The target is an HTH merR-type domain-containing protein from Actinomycetes.

Target sequence: MTVDGTMHIGELAERTGLSLRSLRHWDELGLVHASGRTEGGFRLYSEADEQRVRLIMSMKPFGFTLEELAELADAIEAAPADPLSALPDERATWFRDEMQRRRDKLARQLEDADELLERIRPS

Starting nanobody, numbered sequentially along the chain: QVQLVESGGGSVQPGESLRLSCQASGRSFRFMVFAWYRQAPGKQRELVARISLNGYTTYGDSAWGRFTISRDNTRNTVYLQMTSLNVEDTAVYYCNGLRYSLDPDESDEEYWGRGTQVTVSS

Predicted starting complex, target first:
């Protein structure tokens, strides 16, 4: 249910596919912040909060640490057109190189999976 | 991956005050709960004070009313302000940090400093 363009945690979980337990944990850590609260004290999340959750979920398979996830997510929010510009030069270089390295690792894994699928194909 | 470094220990007389500091390395500070423990000669290590991510504090029995734990997120530093010190407060004081995991089902990571000596004698 979205009132004033906001949603409760249950709708956020449904939209993102992240469990309620994980969403509450990420909110407690300060990795994701509710944009507001109802008069009863229930958390309200915006579409921007949803996009931050989706971003963090997309980065998890790459193996980034909690600190690295927070750092990159904050940079993307601060400078959407050029996120690495929001970081010190050393960090920007590290993230650029590390993302490339991890992307290449995933590409090799995909190649291995394709080869395995071909090997088990009926001939 | 986190190192905790205590400072501010020393020798004081009964009734005096000291402030201990614990500095955390790296980028984990905002995701950590901190505590001070102490160990006097021949005794078990005991909790002195704990402070959560959001600044909520709890105190061990020996520290109640005399010691204050605080954190400064901009300096990545935790403090223990000790007042009305007495000879029973003589101990090595240790900084402890617990770094939360991203996944609520995974174990959190615990870190210990090397300790700083506090001696209270007349």

All structures and effects described here come from computation, and none from experiment.

S28A/N54K/S101F on the binder: predicted binding rises relative to the starting design. In CDR1, A28 gives up the serine's hydrogen bond to target E67 but still rests against it, while binder R27 loses touch with that glutamate. In CDR2, where N54 had no lasting partner, K54 hydrogen-bonds to the backbone of target D27 and lies against target E28, an acidic patch suited to lysine. In CDR3, F101 keeps the backbone hydrogen bond to target H25. Binder R30 also comes near the like charge of target R52. The lysine is a plausible source of the gain, though no mutation is tested alone. This variant becomes the reference, the design on which further mutations are made.

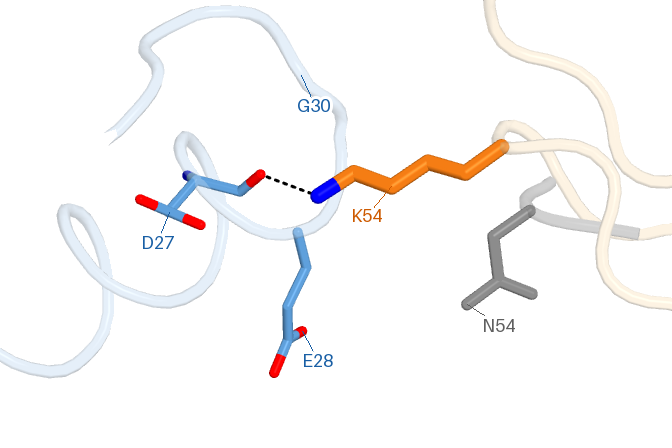
N54K beside target D27, E28 and G30, with the old side chain in gray, the new one in orange and target residues in blue. Here and below, any dashes link polar atoms that lie close in one sampled model; the text counts only contacts that most of the models share.

Checked in silico, L98E looks like a downgrade and is dropped. Neither residue at this CDR3 position holds a contact with the target, so the contacts offer no explanation. A charge in place of leucine may unsettle the base of the loop.

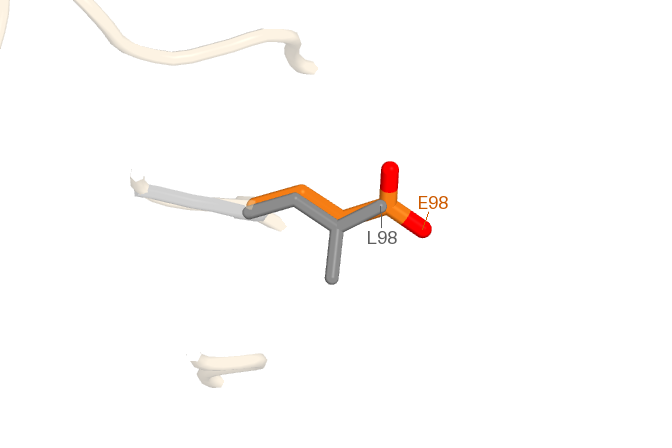
L98E, with no target residue near enough to draw.

With Y56G, the binder is expected to bind more tightly. This CDR2 position makes no persistent target contact before or after, so the benefit is presumably indirect, perhaps because glycine allows backbone angles that help the loop settle. G56 joins the reference.

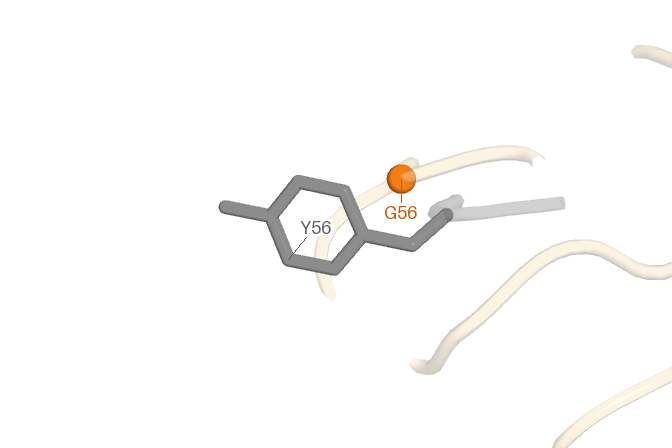
Y56G, with no target residue within drawing range.

F31P/R99S/L102F on the binder: predicted binding falls sharply, and the complex can no longer be modelled reliably. In the reference, F31 of CDR1 covers target L29, L66, E67 and A70, and R99 of CDR3 forms a salt bridge with E67. Binder L102 hydrogen-bonds through its backbone to target H25 and W26 and nestles against W26, K60, L66 and L69. The variant removes an aromatic ring and a charge and enlarges a well-surrounded side chain, any of which could be responsible. It is discarded.

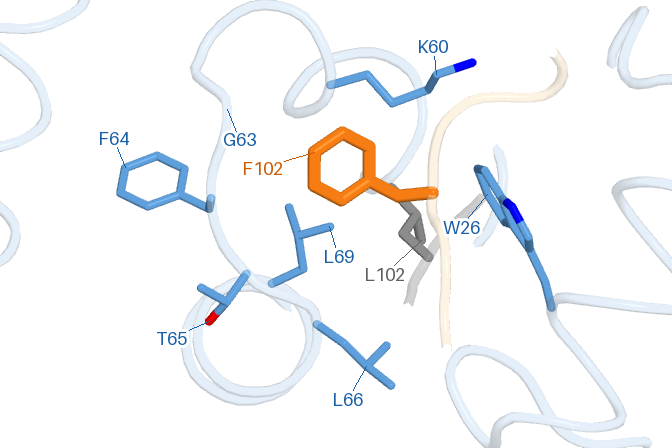
L102F among target W26, K60, G63, F64, T65, L66 and L69.

In silico, R30L comes out as a step down and is not kept. This CDR1 arginine forms a salt bridge with target D74 despite the nearby positive charge of target R52. Leucine finds no stable partner, and binder L102 also loses contact with target L66. The bridge appears to be worth more than relief from the repulsion.

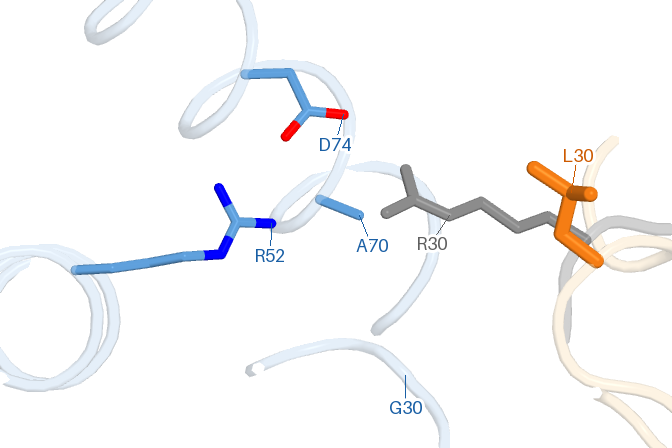
R30L with target G30, R52, A70 and D74.

With R99K, binding is expected to weaken, so arginine stays. Lysine still bridges to target E67. Binder R27 now touches E67 and binder R30 hydrogen-bonds to the backbone of target G30, while L102 slips off target L66. Charge alone seems insufficient here: arginine's broad, flat guanidinium group may meet the carboxylate with better geometry.

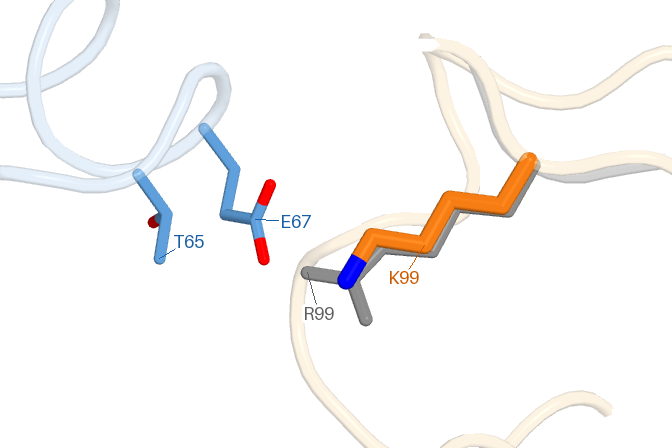
R99K near target T65 and E67.

F31I/Y100F/F101T on the binder: computed binding drops steeply, leaving no trustworthy pose. The mutations take away the F31 ring from the patch around target L66, the hydroxyl from Y100, which leans on target L29, and the ring from F101, whose backbone bonds to target H25. Isoleucine may be too short to replace F31, but the three effects cannot be separated. The reference stands.

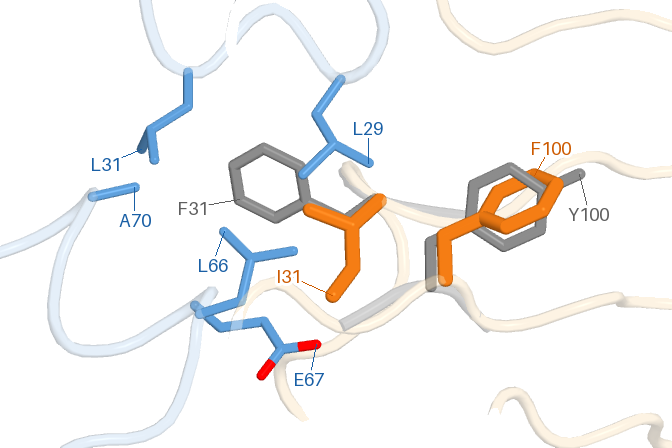
F31I and Y100F, laid onto the earlier design's pose, with target L29, L31, L66, E67 and A70.

Checked computationally, L53I looks like an upgrade and enters the reference. Both isomers sit against target L29 from CDR2, so the contacts do not distinguish them. Isoleucine branches closer to the backbone, which may give a snugger fit or a steadier loop.

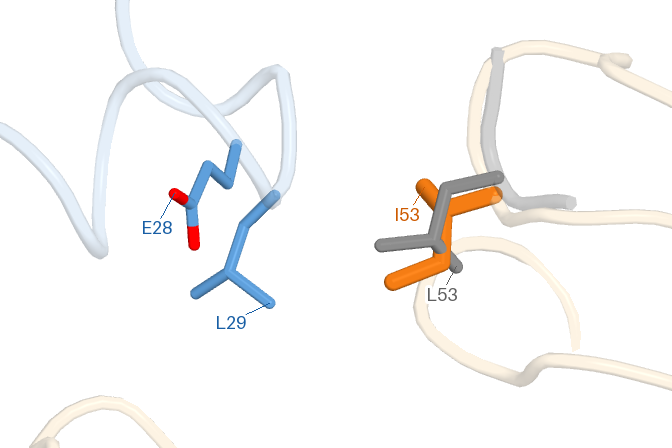
L53I next to target E28 and L29.

With K54T/R99K/F101Y, the binder is expected to bind far less tightly. In the reference, K54 makes both a salt bridge and a backbone hydrogen bond with target D27 and lies against target E28. The short, neutral threonine merely grazes target E28 and G30. K99 hardly reaches target E67, while Y101 retains the backbone bond to H25. R99K was already unfavorable alone, and losing the charge pair at D27 probably adds to the cost. The variant is set aside.

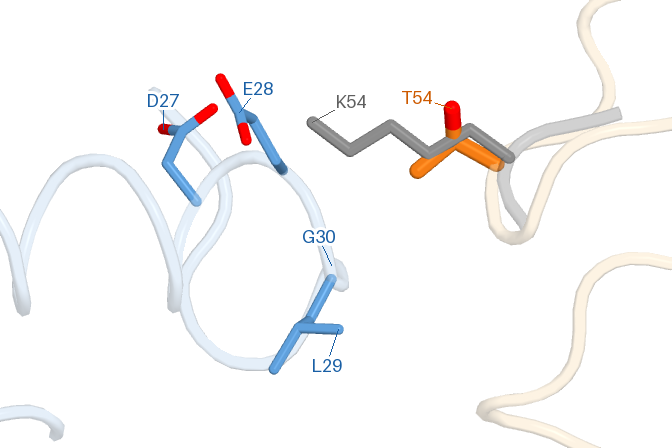
K54T with target D27, E28, L29 and G30.

D105E on the binder: predicted binding is essentially unchanged. Either acid at this CDR3 position forms a salt bridge with target R21, whose long, flexible side chain can presumably accommodate both lengths. The reference keeps D105.

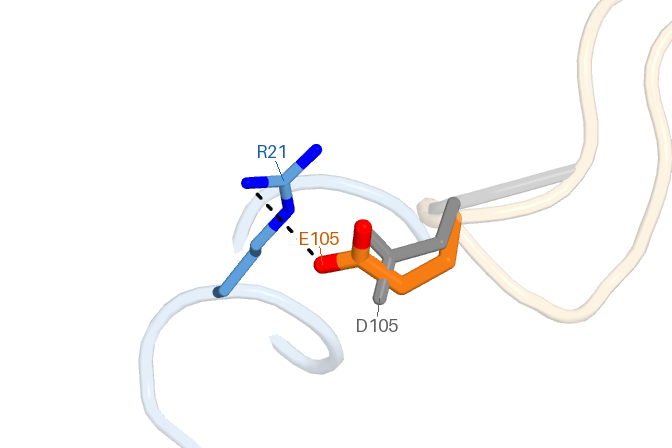
D105E and target R21.

In silico, L102V amounts to a major downgrade and is not adopted. Valine preserves the backbone hydrogen bond to target W26 and the contacts with W26, K60 and L69, and even touches L66, so the list of partners does not account for the loss. A shorter side chain may reach the same neighbors while leaving the space between them poorly filled.

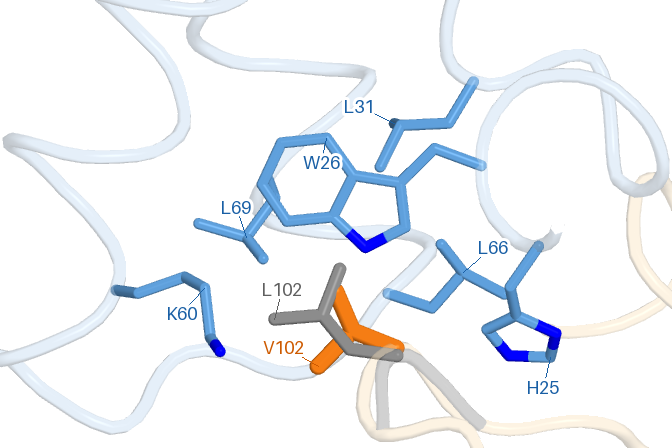
L102V among target H25, W26, L31, K60, L66 and L69.

With A28Y, the binder is expected to bind about as tightly as the reference. Alanine here only brushes target E67, and tyrosine does no more, suggesting that the added ring finds little to engage. A28 is retained.

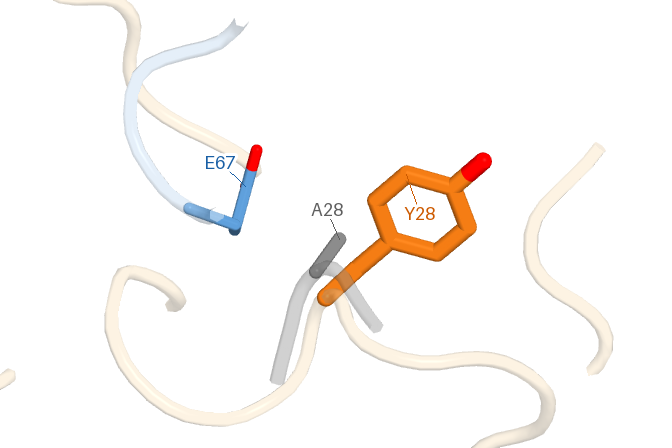
A28Y near target E67.

A28D on the binder: predicted binding declines. The aspartate hydrogen-bonds to the backbone of target L66 and E67 and rests on L66, and the binder's backbone at positions 28 and 29 also bonds to E67. However, the new negative charge lies close to that of E67. Binder R27 also leaves target R91, and binder R30 moves away from target R52 and loses its bridge to D74. The new bonds seem not to repay the repulsion and the broken bridge, and the mutation is dropped.

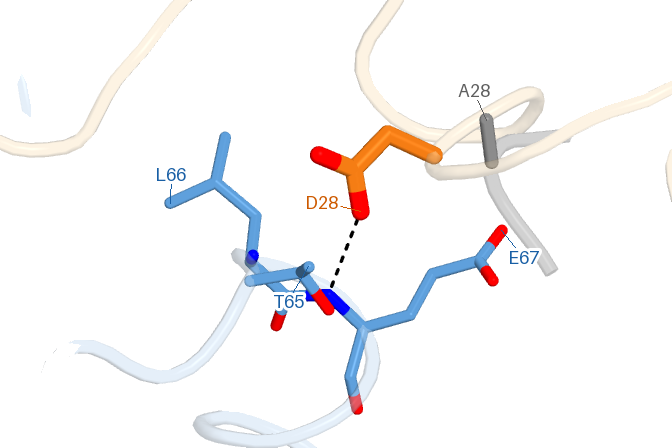
A28D with target T65, L66 and E67.

Checked in silico, A28R looks like a severe downgrade and is also discarded. Where alanine scarcely met target E67, arginine lies against it and forms a salt bridge, so the contacts alone would suggest a gain. It may compete with binder R99 for that glutamate, or add too much positive charge to a loop already carrying R27 and R30.

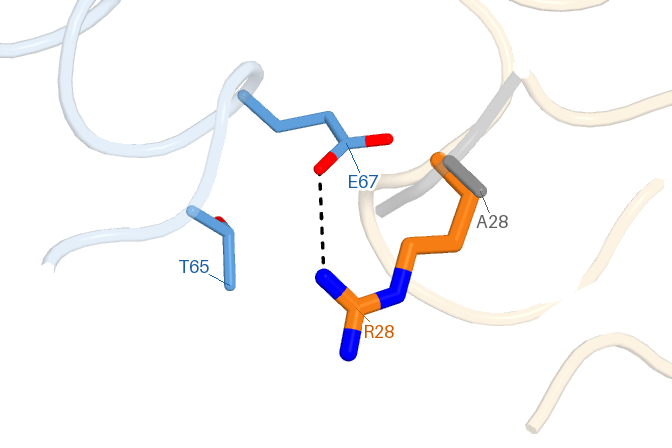
A28R with target T65 and E67.

With F101W, the binder is expected to hold less tightly, so phenylalanine remains. The backbone hydrogen bond to target H25 survives, and binder A28 settles onto target E67. Neither explains the decline, though the larger ring may be harder for CDR3 to accommodate.

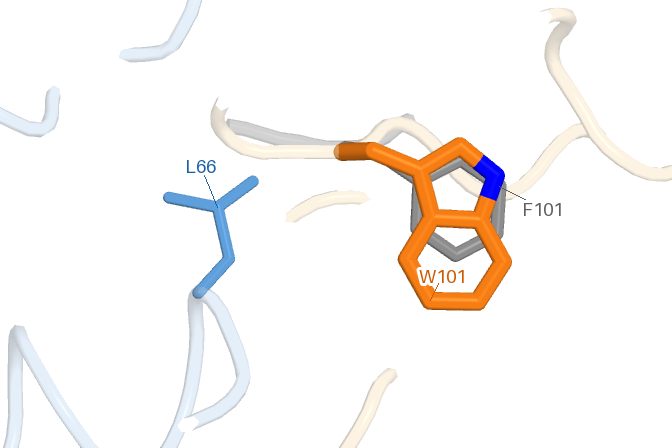
F101W near target L66.

R27Y/I53R/L102I on the binder: predicted binding plunges, and no dependable pose emerges. In the reference, binder R27 rests against target R91 despite their like charges, I53 meets target L29, and L102 sits against target W26, K60 and L69. Arginine is a poor chemical match for L29, and isoleucine at 102 shares the early branching of the unfavorable valine. Both are suspects, but neither is isolated. The reference is unchanged.

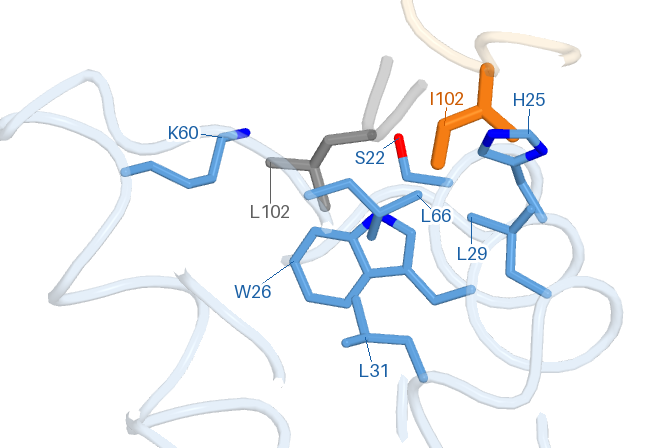
L102I, laid onto the earlier design's pose, with target S22, H25, W26, L29, L31, K60 and L66.

Assessed in silico, R30N/F31V/I53M looks like a large downgrade, again without a credible pose, and is not kept. Asparagine cannot supply the salt bridge to target D74, valine is much smaller than the ring that spans target L29, L31, L66, E67 and A70, and methionine changes the shape presented to L29. Every variant that replaces F31 loses its pose, which suggests that the ring matters, although it is never changed alone.

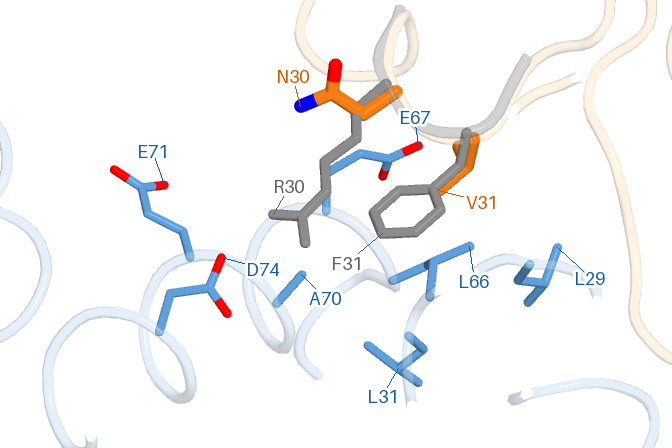
F31V and R30N, laid onto the earlier design's pose, with target L29, L31, L66, E67, A70, E71 and D74.

The best design overall carries S28A/L53I/N54K/Y56G/S101F. It is predicted to bind far better than the starting nanobody, with a confidently modelled interface.

Final sequence: QVQLVESGGGSVQPGESLRLSCQASGRAFRFMVFAWYRQAPGKQRELVARISIKGGTTYGDSAWGRFTISRDNTRNTVYLQMTSLNVEDTAVYYCNGLRYFLDPDESDEEYWGRGTQVTVSS

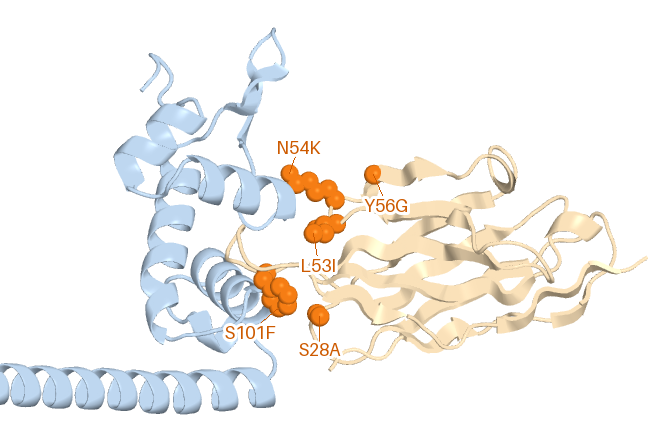
The final complex, with the target in pale blue, the binder in pale orange and side chains that differ from the start as orange spheres.

Against this target, the predictions favor a closely fitted hydrophobic center. Binder L102 sits against target W26, K60 and L69, binder F31 spans the patch around target L29, L66 and A70, and binder I53 and Y100 also cover L29. CDR3 adds backbone hydrogen bonds from positions 101 and 102 to target H25 and W26, and its P104 rests on target R21, S22 and H25.

Around this center, the models favor complementary charges: arginine at binder 30 for target D74, lysine at 54 for target D27, arginine at 99 for target E67, and either acid at 105 for target R21. They prefer a neutral residue at binder 28, and glycine over tyrosine at 56. They argue against shortening L102, replacing F31, enlarging F101 to tryptophan, exchanging R99 for lysine or putting glutamate at 98. An added hydrogen bond or salt bridge at position 28 does not by itself improve predicted binding.